The target is D-tyrosyl-tRNA(Tyr) deacylase from Pseudomonadota: MQALAQRVSSAKIHIDSKVYSSINRGVLAYVCFEKDDSEEVIEKFIHKIINFSFFKGDRGVMSASLKEIKGELMIVSQFTLSAVTNKGNKPSFHKSAGAEKAENLYDLLIKRLNEYQIHFQSGVFGSDMDIHSVNAGPVTFSFKI

The starting design is a 90-residue minibinder: SNRQISLLRFFKLGGQIAALEIIKFGEELTAETAFIKGGEMHYIEVKAHKDDPEKLLAKLEKELKKYLNEAEVAQVIKSARELAEQVLAS

Predicted complex (target, then binder):
């Protein structure tokens, strides 16, 4: 599983030219499931994204987590993430999970996130979407899980 | 701090999912797109000065023509122009 996480001051998803969901201060995470991924990557990803020190805290400019600042999380699933996040590395259709597996893992991720005490928003898997975001920094991290 | 403003569109291109992103950061516009053609994923990145969005679109069009037919190129360029106008107005 690959993820691209951006610290944002705001992010919005538009579907059919209407605001579908939005967050204020928090993290925008683009996620891509891979062929060999299992349910294990979901818990590892959630633990990582909640606890990673994206924000300014009492101990420095990168010392507070999403959970500590009570920030919001936006999850966007996209199979093209490996192309964009690898920047100049050739994307491989063979590395991404097939549409059915990717959708099943995405649905499980959303289900598991609802069991956590965090405010999150998501897009719609497979829908045409416009994502508007303002990176606060910019601060961007890639995770391979 | 310099703000990075991004508009990312997911859409269908030839019945396959595609992505197009326009990014404004400092004095630079970047267009990034990924799409499926011939069973393979393709990636394009082009850059221009924020004061010359038509140069960005011309660079993007030149690269798209390597992979896509005229109608598909026109679809992506229409989207790129729309997103570039929105980003520059932000």
């Amino acid at each position: 599983m690959q993820a691209l996480a951006q610290r944002v001051s705001s992010a919005k998803i538009h579907i059919d030219s209407k605001v579908y969901s939005s967050i204020n201060r928090g993290v925008l995470a683009y996620v891509c499931f891979e062929k060999d991924d299992s349910e294990e990557v979901i818990e590892k990803f959630i633990h990582k994204i909640i606890n990673f020190s994206f924000f300014k805290g009492d101990r420095g400019v990168m010392s507070a987590s999403l959970k500590e600042i009570k920030g919001e999380l936006m999850i966007v699933s996209q199979f093209t993430l490996s192309a964009v996040t690898n920047k100049g590395n050739k994307p491989s259709f063979h590395k991404s999970a097939g549409a059915e597996k990717a959708e099943n893992l995405y649905d499980l991720l959303i289900k598991r996130l609802n069991e956590y005490q965090i405010h999150f928003q998501s897009g719609v898997f497979g829908s045409d979407m416009d994502i508007h975001s303002v990176n606060a920094g910019p601060v961007t991290f890639s995770f391979k899980i | 701090s310099n703000r990075q403003i991004s508009l990312l569109r997911f859409f269908k291109l030839g019945g396959q999912i595609a992505a197009l992103e326009i990014i404004k950061f400092g004095e630079e516009l970047t267009a990034e797109t990924a799409f499926i053609k011939g069973g393979e994923m393709h990636y394009i990145e082009v850059k221009a000065h924020k004061d010359d969005p038509e140069k960005l679109l011309a660079k993007l069009e030149k690269e798209l023509k390597k992979y896509l037919n005229e109608a598909e190129v026109a679809q992506v360029i229409k989207s790129a122009r729309e997103l570039a106008e929105q980003v520059l107005a932000s």

The binder's first strand pairs with a target strand through backbone hydrogen bonds to Met129, Ile131, Ser133 and Asn135. The rest of its sheet reaches the target's Val84, Pro91, Phe93 and Pro138. All structures and binding effects here are computed; none are measured.

## Mutant 1: R9Y

Problem: Binder Arg9 lies against target Asp130 and forms a salt bridge with it. How does R9Y stack up against the running best, our starting design?

Solution: Far behind in predicted binding, with no reliable bound structure. Losing the positive charge beside an aspartate is a plausible cause.

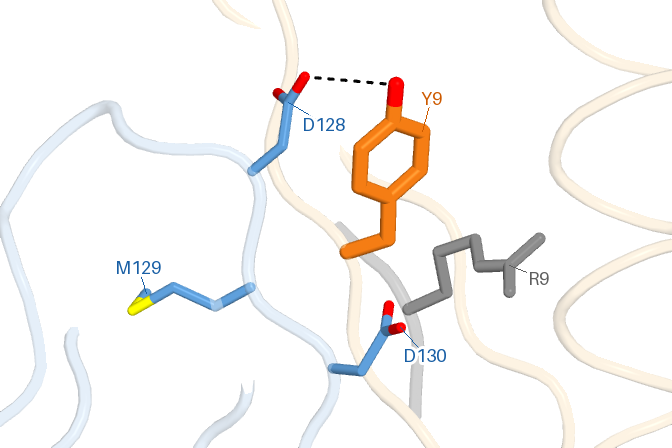
R9Y near target Asp130, with the old side chain gray, the new one orange and target residues blue. Throughout, dashed lines are the polar contacts of just the one model drawn; the text counts only contacts that most of the models share.

## Mutant 2: R9E and F11Y

Problem: Binder Arg9 pairs with target Asp130, while binder Phe11 only grazes target Asp128. What's the likely effect of R9E with F11Y?

Solution: Likely a large loss in binding. No convincing complex emerges. Glutamate probably repels Asp130, though the two swaps can't be separated.

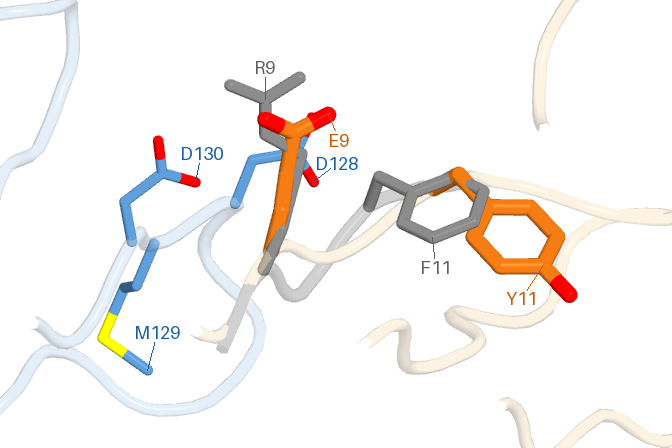
R9E and F11Y, laid onto the earlier pose, near target Asp128 and Asp130.

## Mutant 3: I36Y and E45H

Problem: Binder Ile36 rests on target Phe93, and binder Glu45 brushes target Lys87. Do I36Y and E45H damage the interface?

Solution: No, binding likely holds, though neither swap is kept. Tyr36 still meets Phe93, His45 has no steady partner, and binder Tyr43 gains packing and a hydrogen bond to target Gly88's backbone. Small gains and losses may cancel.

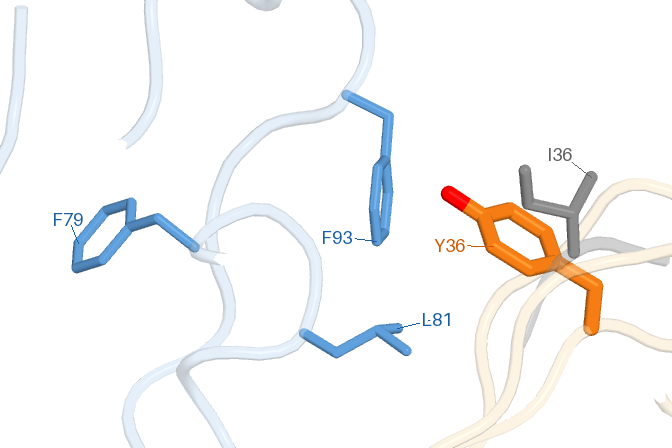
I36Y beside target Phe79, Leu81 and Phe93.

## Mutant 4: N2L and G39L

Problem: In the binder's loops, Asn2 skims target Gly137 and Pro138, and Gly39 skims target Phe93. Do N2L and G39L favor or disfavor complex formation?

Solution: They are predicted to disfavor it strongly, leaving the binder's placement uncertain. Such faint contacts don't explain this; perhaps a loop needs glycine's backbone freedom.

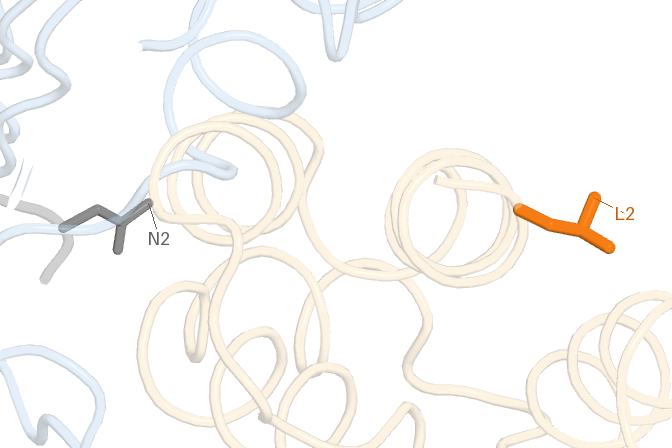
N2L laid onto the earlier pose, with no target residue close enough to draw.

## Mutant 5: F25M and L83N

Problem: Binder Phe25 sits against target Pro138, and Leu83, in the binder's second helix, just reaches target Asp130. Do F25M and L83N improve binding?

Solution: No, predicted binding is far worse, with no dependable pose. Removing a ring from proline could cost packing, and asparagine could weaken the helix.

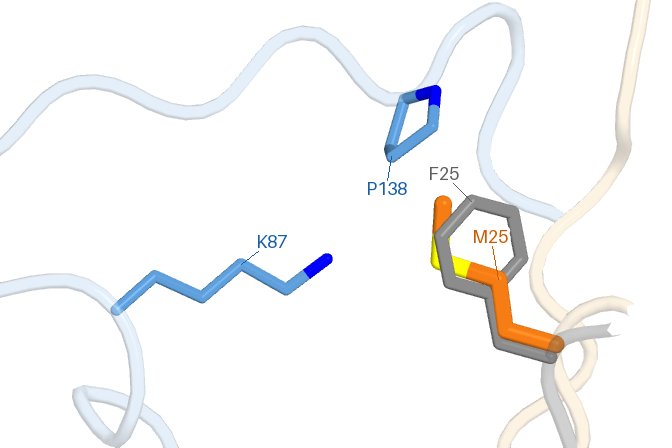
F25M with target Lys87 and Pro138.

## Mutant 6: F10W and K12G

Problem: On the binder's first strand, Phe10 contacts target Gln78 and Ile131, and Lys12 forms a salt bridge with target Asp128. How does F10W with K12G compare with the running best?

Solution: It is predicted to fall far behind, and its placement is unresolved. Tryptophan may be too bulky, the lost bridge may matter, or both.

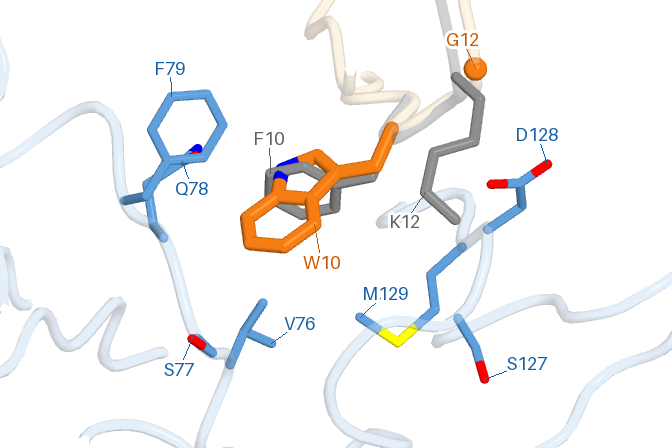
F10W and K12G near target Val76, Gln78 and Asp128.

## Mutant 7: F25K and M41L

Problem: Binder Phe25 covers target Pro138, while Met41, on the binder's fourth strand, meets target Pro91. What should we expect from F25K with M41L?

Solution: Likely a loss in binding. Lys25 hardly reaches Pro138, and Leu41 shifts to target Ala83 and Lys90. Weaker packing at either proline could be responsible.

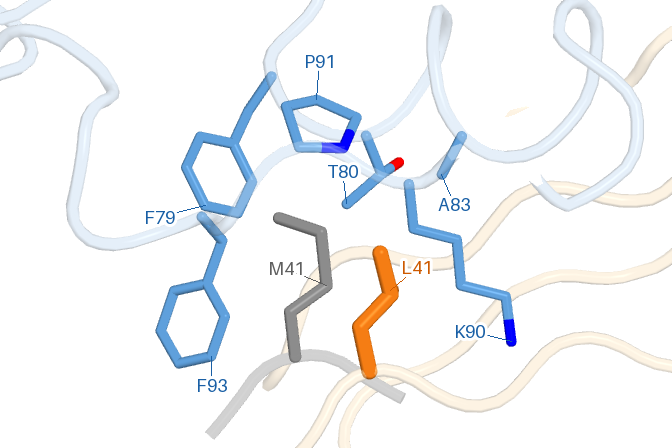
M41L among target Ala83, Lys90, Pro91 and Phe93.

## Mutant 8: F25V and M41L

Problem: Binder Phe25 and Met41 again start against target Pro138 and Pro91. Does F25V with M41L harm the interface?

Solution: Yes, binding likely suffers. Val25 makes no lasting contact, Leu41 meets target Phe93, and binder Arg3 leaves target Val134. Valine seems too short, but M41L, shared with the previous mutant, may contribute.

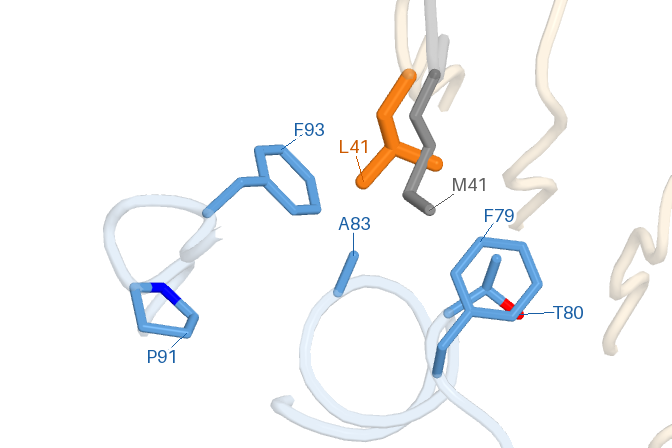
M41L near target Phe79, Pro91 and Phe93.

## Mutant 9: R9S

Problem: R9S puts a small polar residue where binder Arg9 bridges to target Asp130. Is complex formation favored or disfavored?

Solution: Disfavored, in the prediction. Ser9 hydrogen-bonds to Asp130, and binder Gln4, Ile5 and Tyr43 gain contacts with target Asn135, Val134 and Gly88, respectively. Apparently these can't replace arginine's charge and reach.

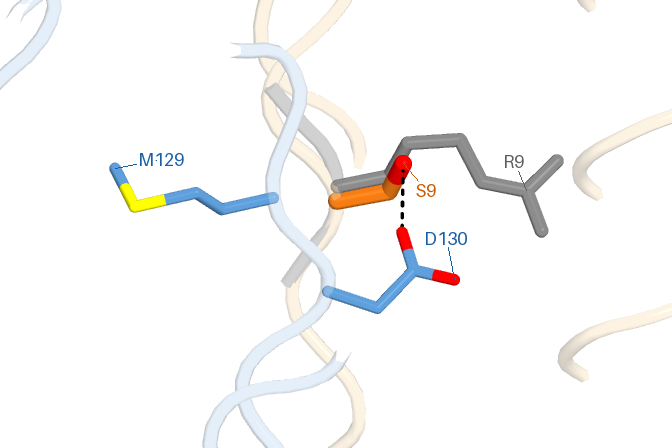
R9S beside target Met129 and Asp130.

## Mutant 10: R9I and F25W

Problem: Binder Arg9 and Phe25 engage target Asp130 and Pro138, respectively. Do R9I and F25W make the binder hold on better?

Solution: No, computed binding drops sharply, with no trustworthy complex. Isoleucine offers aspartate no polar partner, which may be enough; tryptophan's own effect is unknown.

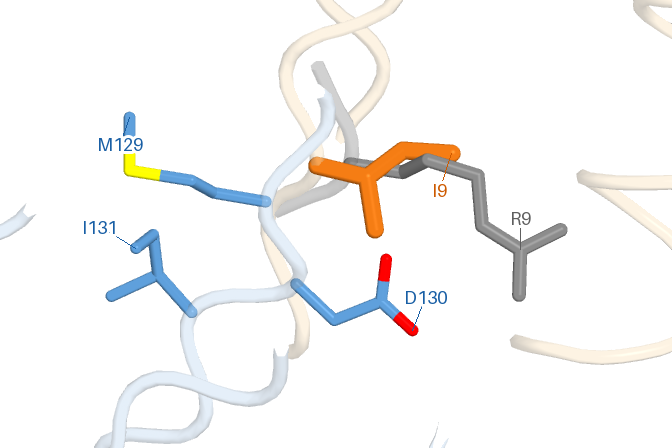
R9I beside target Met129, Asp130 and Ile131.

## Mutant 11: R9I and I17F

Problem: Binder Arg9 pairs with target Asp130, while Ile17, on the binder's second strand, has no regular target contact. Where does R9I with I17F stand against the running best?

Solution: Far behind in predicted binding, again without a settled pose. The shared loss of Arg9 is the simplest explanation.

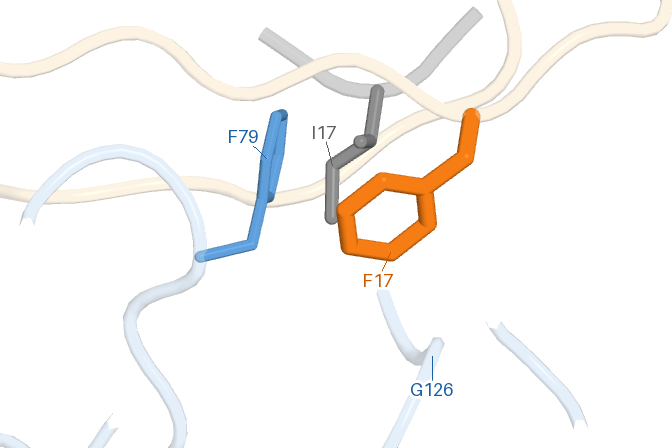
I17F near target Phe79 and Gly126.

## Mutant 12: L83R

Problem: The binder's helical Leu83 makes only glancing contact with target Asp130. What's the likely effect of L83R?

Solution: Likely a gain in binding, and this becomes the running best. Arg83 forms a salt bridge with Asp130, which binder Leu7 now also touches. Binder Arg9 and Glu21 gain bridges to target Asp128 and Lys87, respectively. Extra positive charge appears to suit this acidic patch.

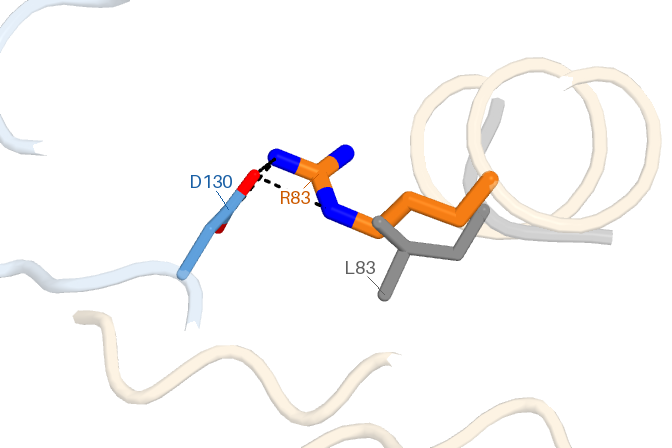
L83R beside target Asp130.

## Mutant 13: Q4I and F25E

Problem: In the running best, binder Gln4 hydrogen-bonds to target Asn135 through backbone and side chain, and joins binder Phe25 against target Pro138. Do Q4I and F25E damage the interface?

Solution: Yes, binding likely suffers badly. Ile4 keeps the backbone bond and touches both target residues, but Glu25 finds no stable partner, and binder Glu21 loses its bridge to target Lys87. Losing the ring or glutamine's side-chain bond could each contribute.

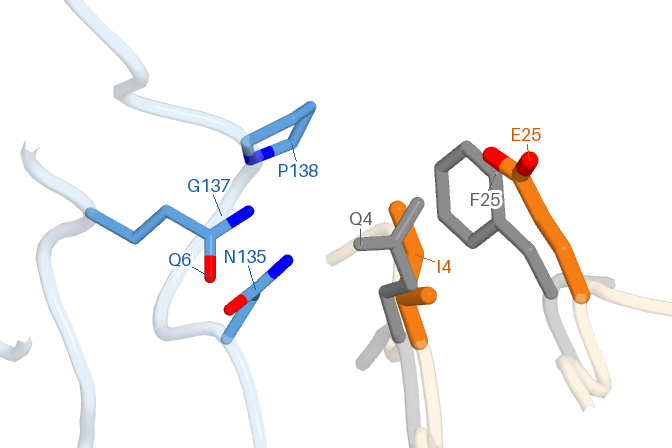
Q4I and F25E near target Asn135 and Pro138.

## Mutant 14: L7I and I17P

Problem: Binder Leu7 touches target Asp130 and His132, and binder Ile17 now lies along the target's Gln78 to Leu81. Do L7I and I17P favor or disfavor the complex?

Solution: They are predicted to favor it, and both carry forward. Ile7 keeps the same partners, while Pro17 retains only target Phe79. Binder Tyr43 gains target Ala83, and binder Met41 loses target Leu81. The contacts don't explain the gain; isoleucine's preference for strands might.

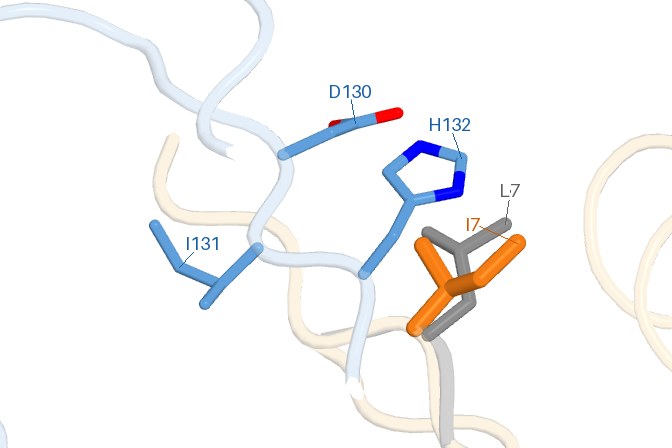
L7I beside target Asp130, Ile131 and His132.

## Mutant 15: P17F

Problem: Binder Pro17 leans on target Phe79. Does P17F make binding better?

Solution: No, predicted binding stays about the same, so proline remains. Phe17 reaches target Phe79 and Thr80, but binder Phe10 and Tyr43 lose target Leu81 and Ala83, respectively. Proline's rigidity seems unnecessary here.

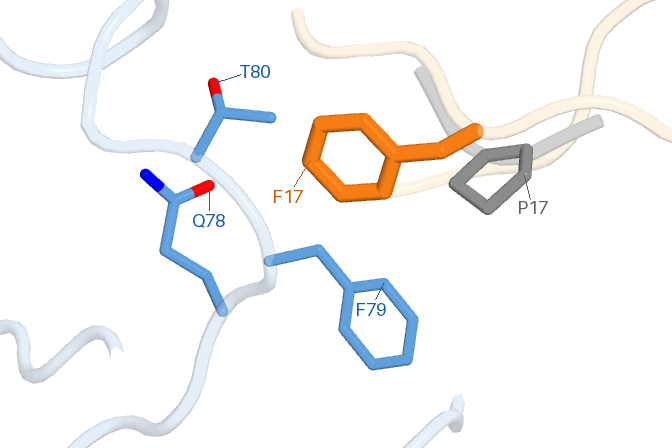
P17F near target Gln78, Phe79 and Thr80.

## Mutant 16: F10L and A19S

Problem: Binder Phe10 now nestles among target Tyr30, Val76, Gln78, Leu81, Met129 and Ile131, while binder Ala19 grazes target Val84. How does F10L with A19S stack up against the running best?

Solution: Ahead in predicted binding, and both swaps stay. Leu10 keeps Gln78, Ile131 and the backbone bond to Met129, and Ser19 hydrogen-bonds to target Thr80. Binder Leu8, Ala34 and Met41 gain packing against target Ile131, Thr80 and Phe79, respectively. A smaller side chain and a new hydrogen bond may seat the sheet more closely, though neither swap is tested alone.

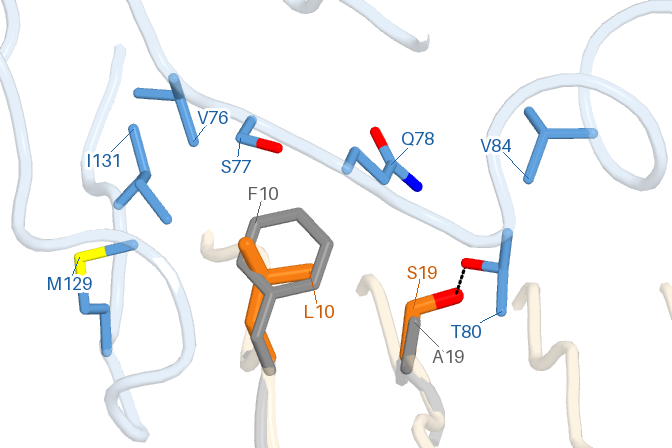
F10L and A19S among target Gln78, Thr80, Val84 and Ile131.

## The overall best

With L7I, F10L, I17P, A19S and L83R, this design is predicted to bind far better than the start: SNRQISILRLFKLGGQPASLEIIKFGEELTAETAFIKGGEMHYIEVKAHKDDPEKLLAKLEKELKKYLNEAEVAQVIKSARERAEQVLAS

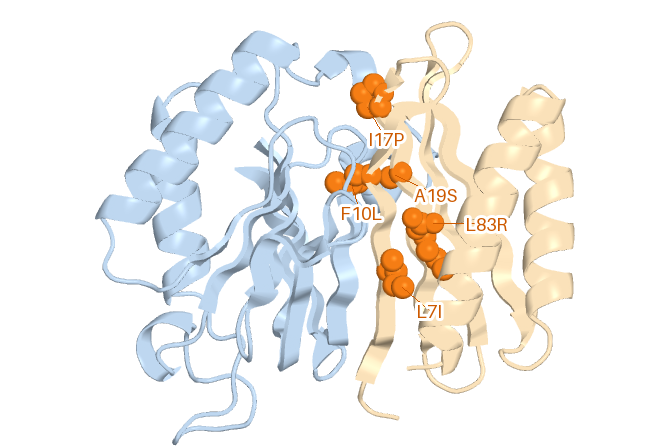
The final complex, with the target pale blue, the binder pale orange and changed side chains as orange spheres.

## What this target wants

The predictions favor a paired strand, with binder positions 4, 6, 8 and 10 bonding to the target's backbone, and positive side chains at 9, 12 and 83 facing target Asp128 and Asp130. The best design has aliphatic residues at 7, 8 and 10 and a small hydroxyl at 19 for target Thr80. Binder Phe25 covers target Pro138, while binder Ile36, Met41 and Tyr43 supply hydrophobic packing around target Phe79, Val84 and Phe93. Binder position 17 accepts proline or phenylalanine.

The predictions argue most directly against replacing binder Arg9 with a neutral or acidic residue. Every mutant lacking Phe25 also falls behind, though always with a second swap. The pairs F10W with K12G and N2L with G39L are likewise best avoided.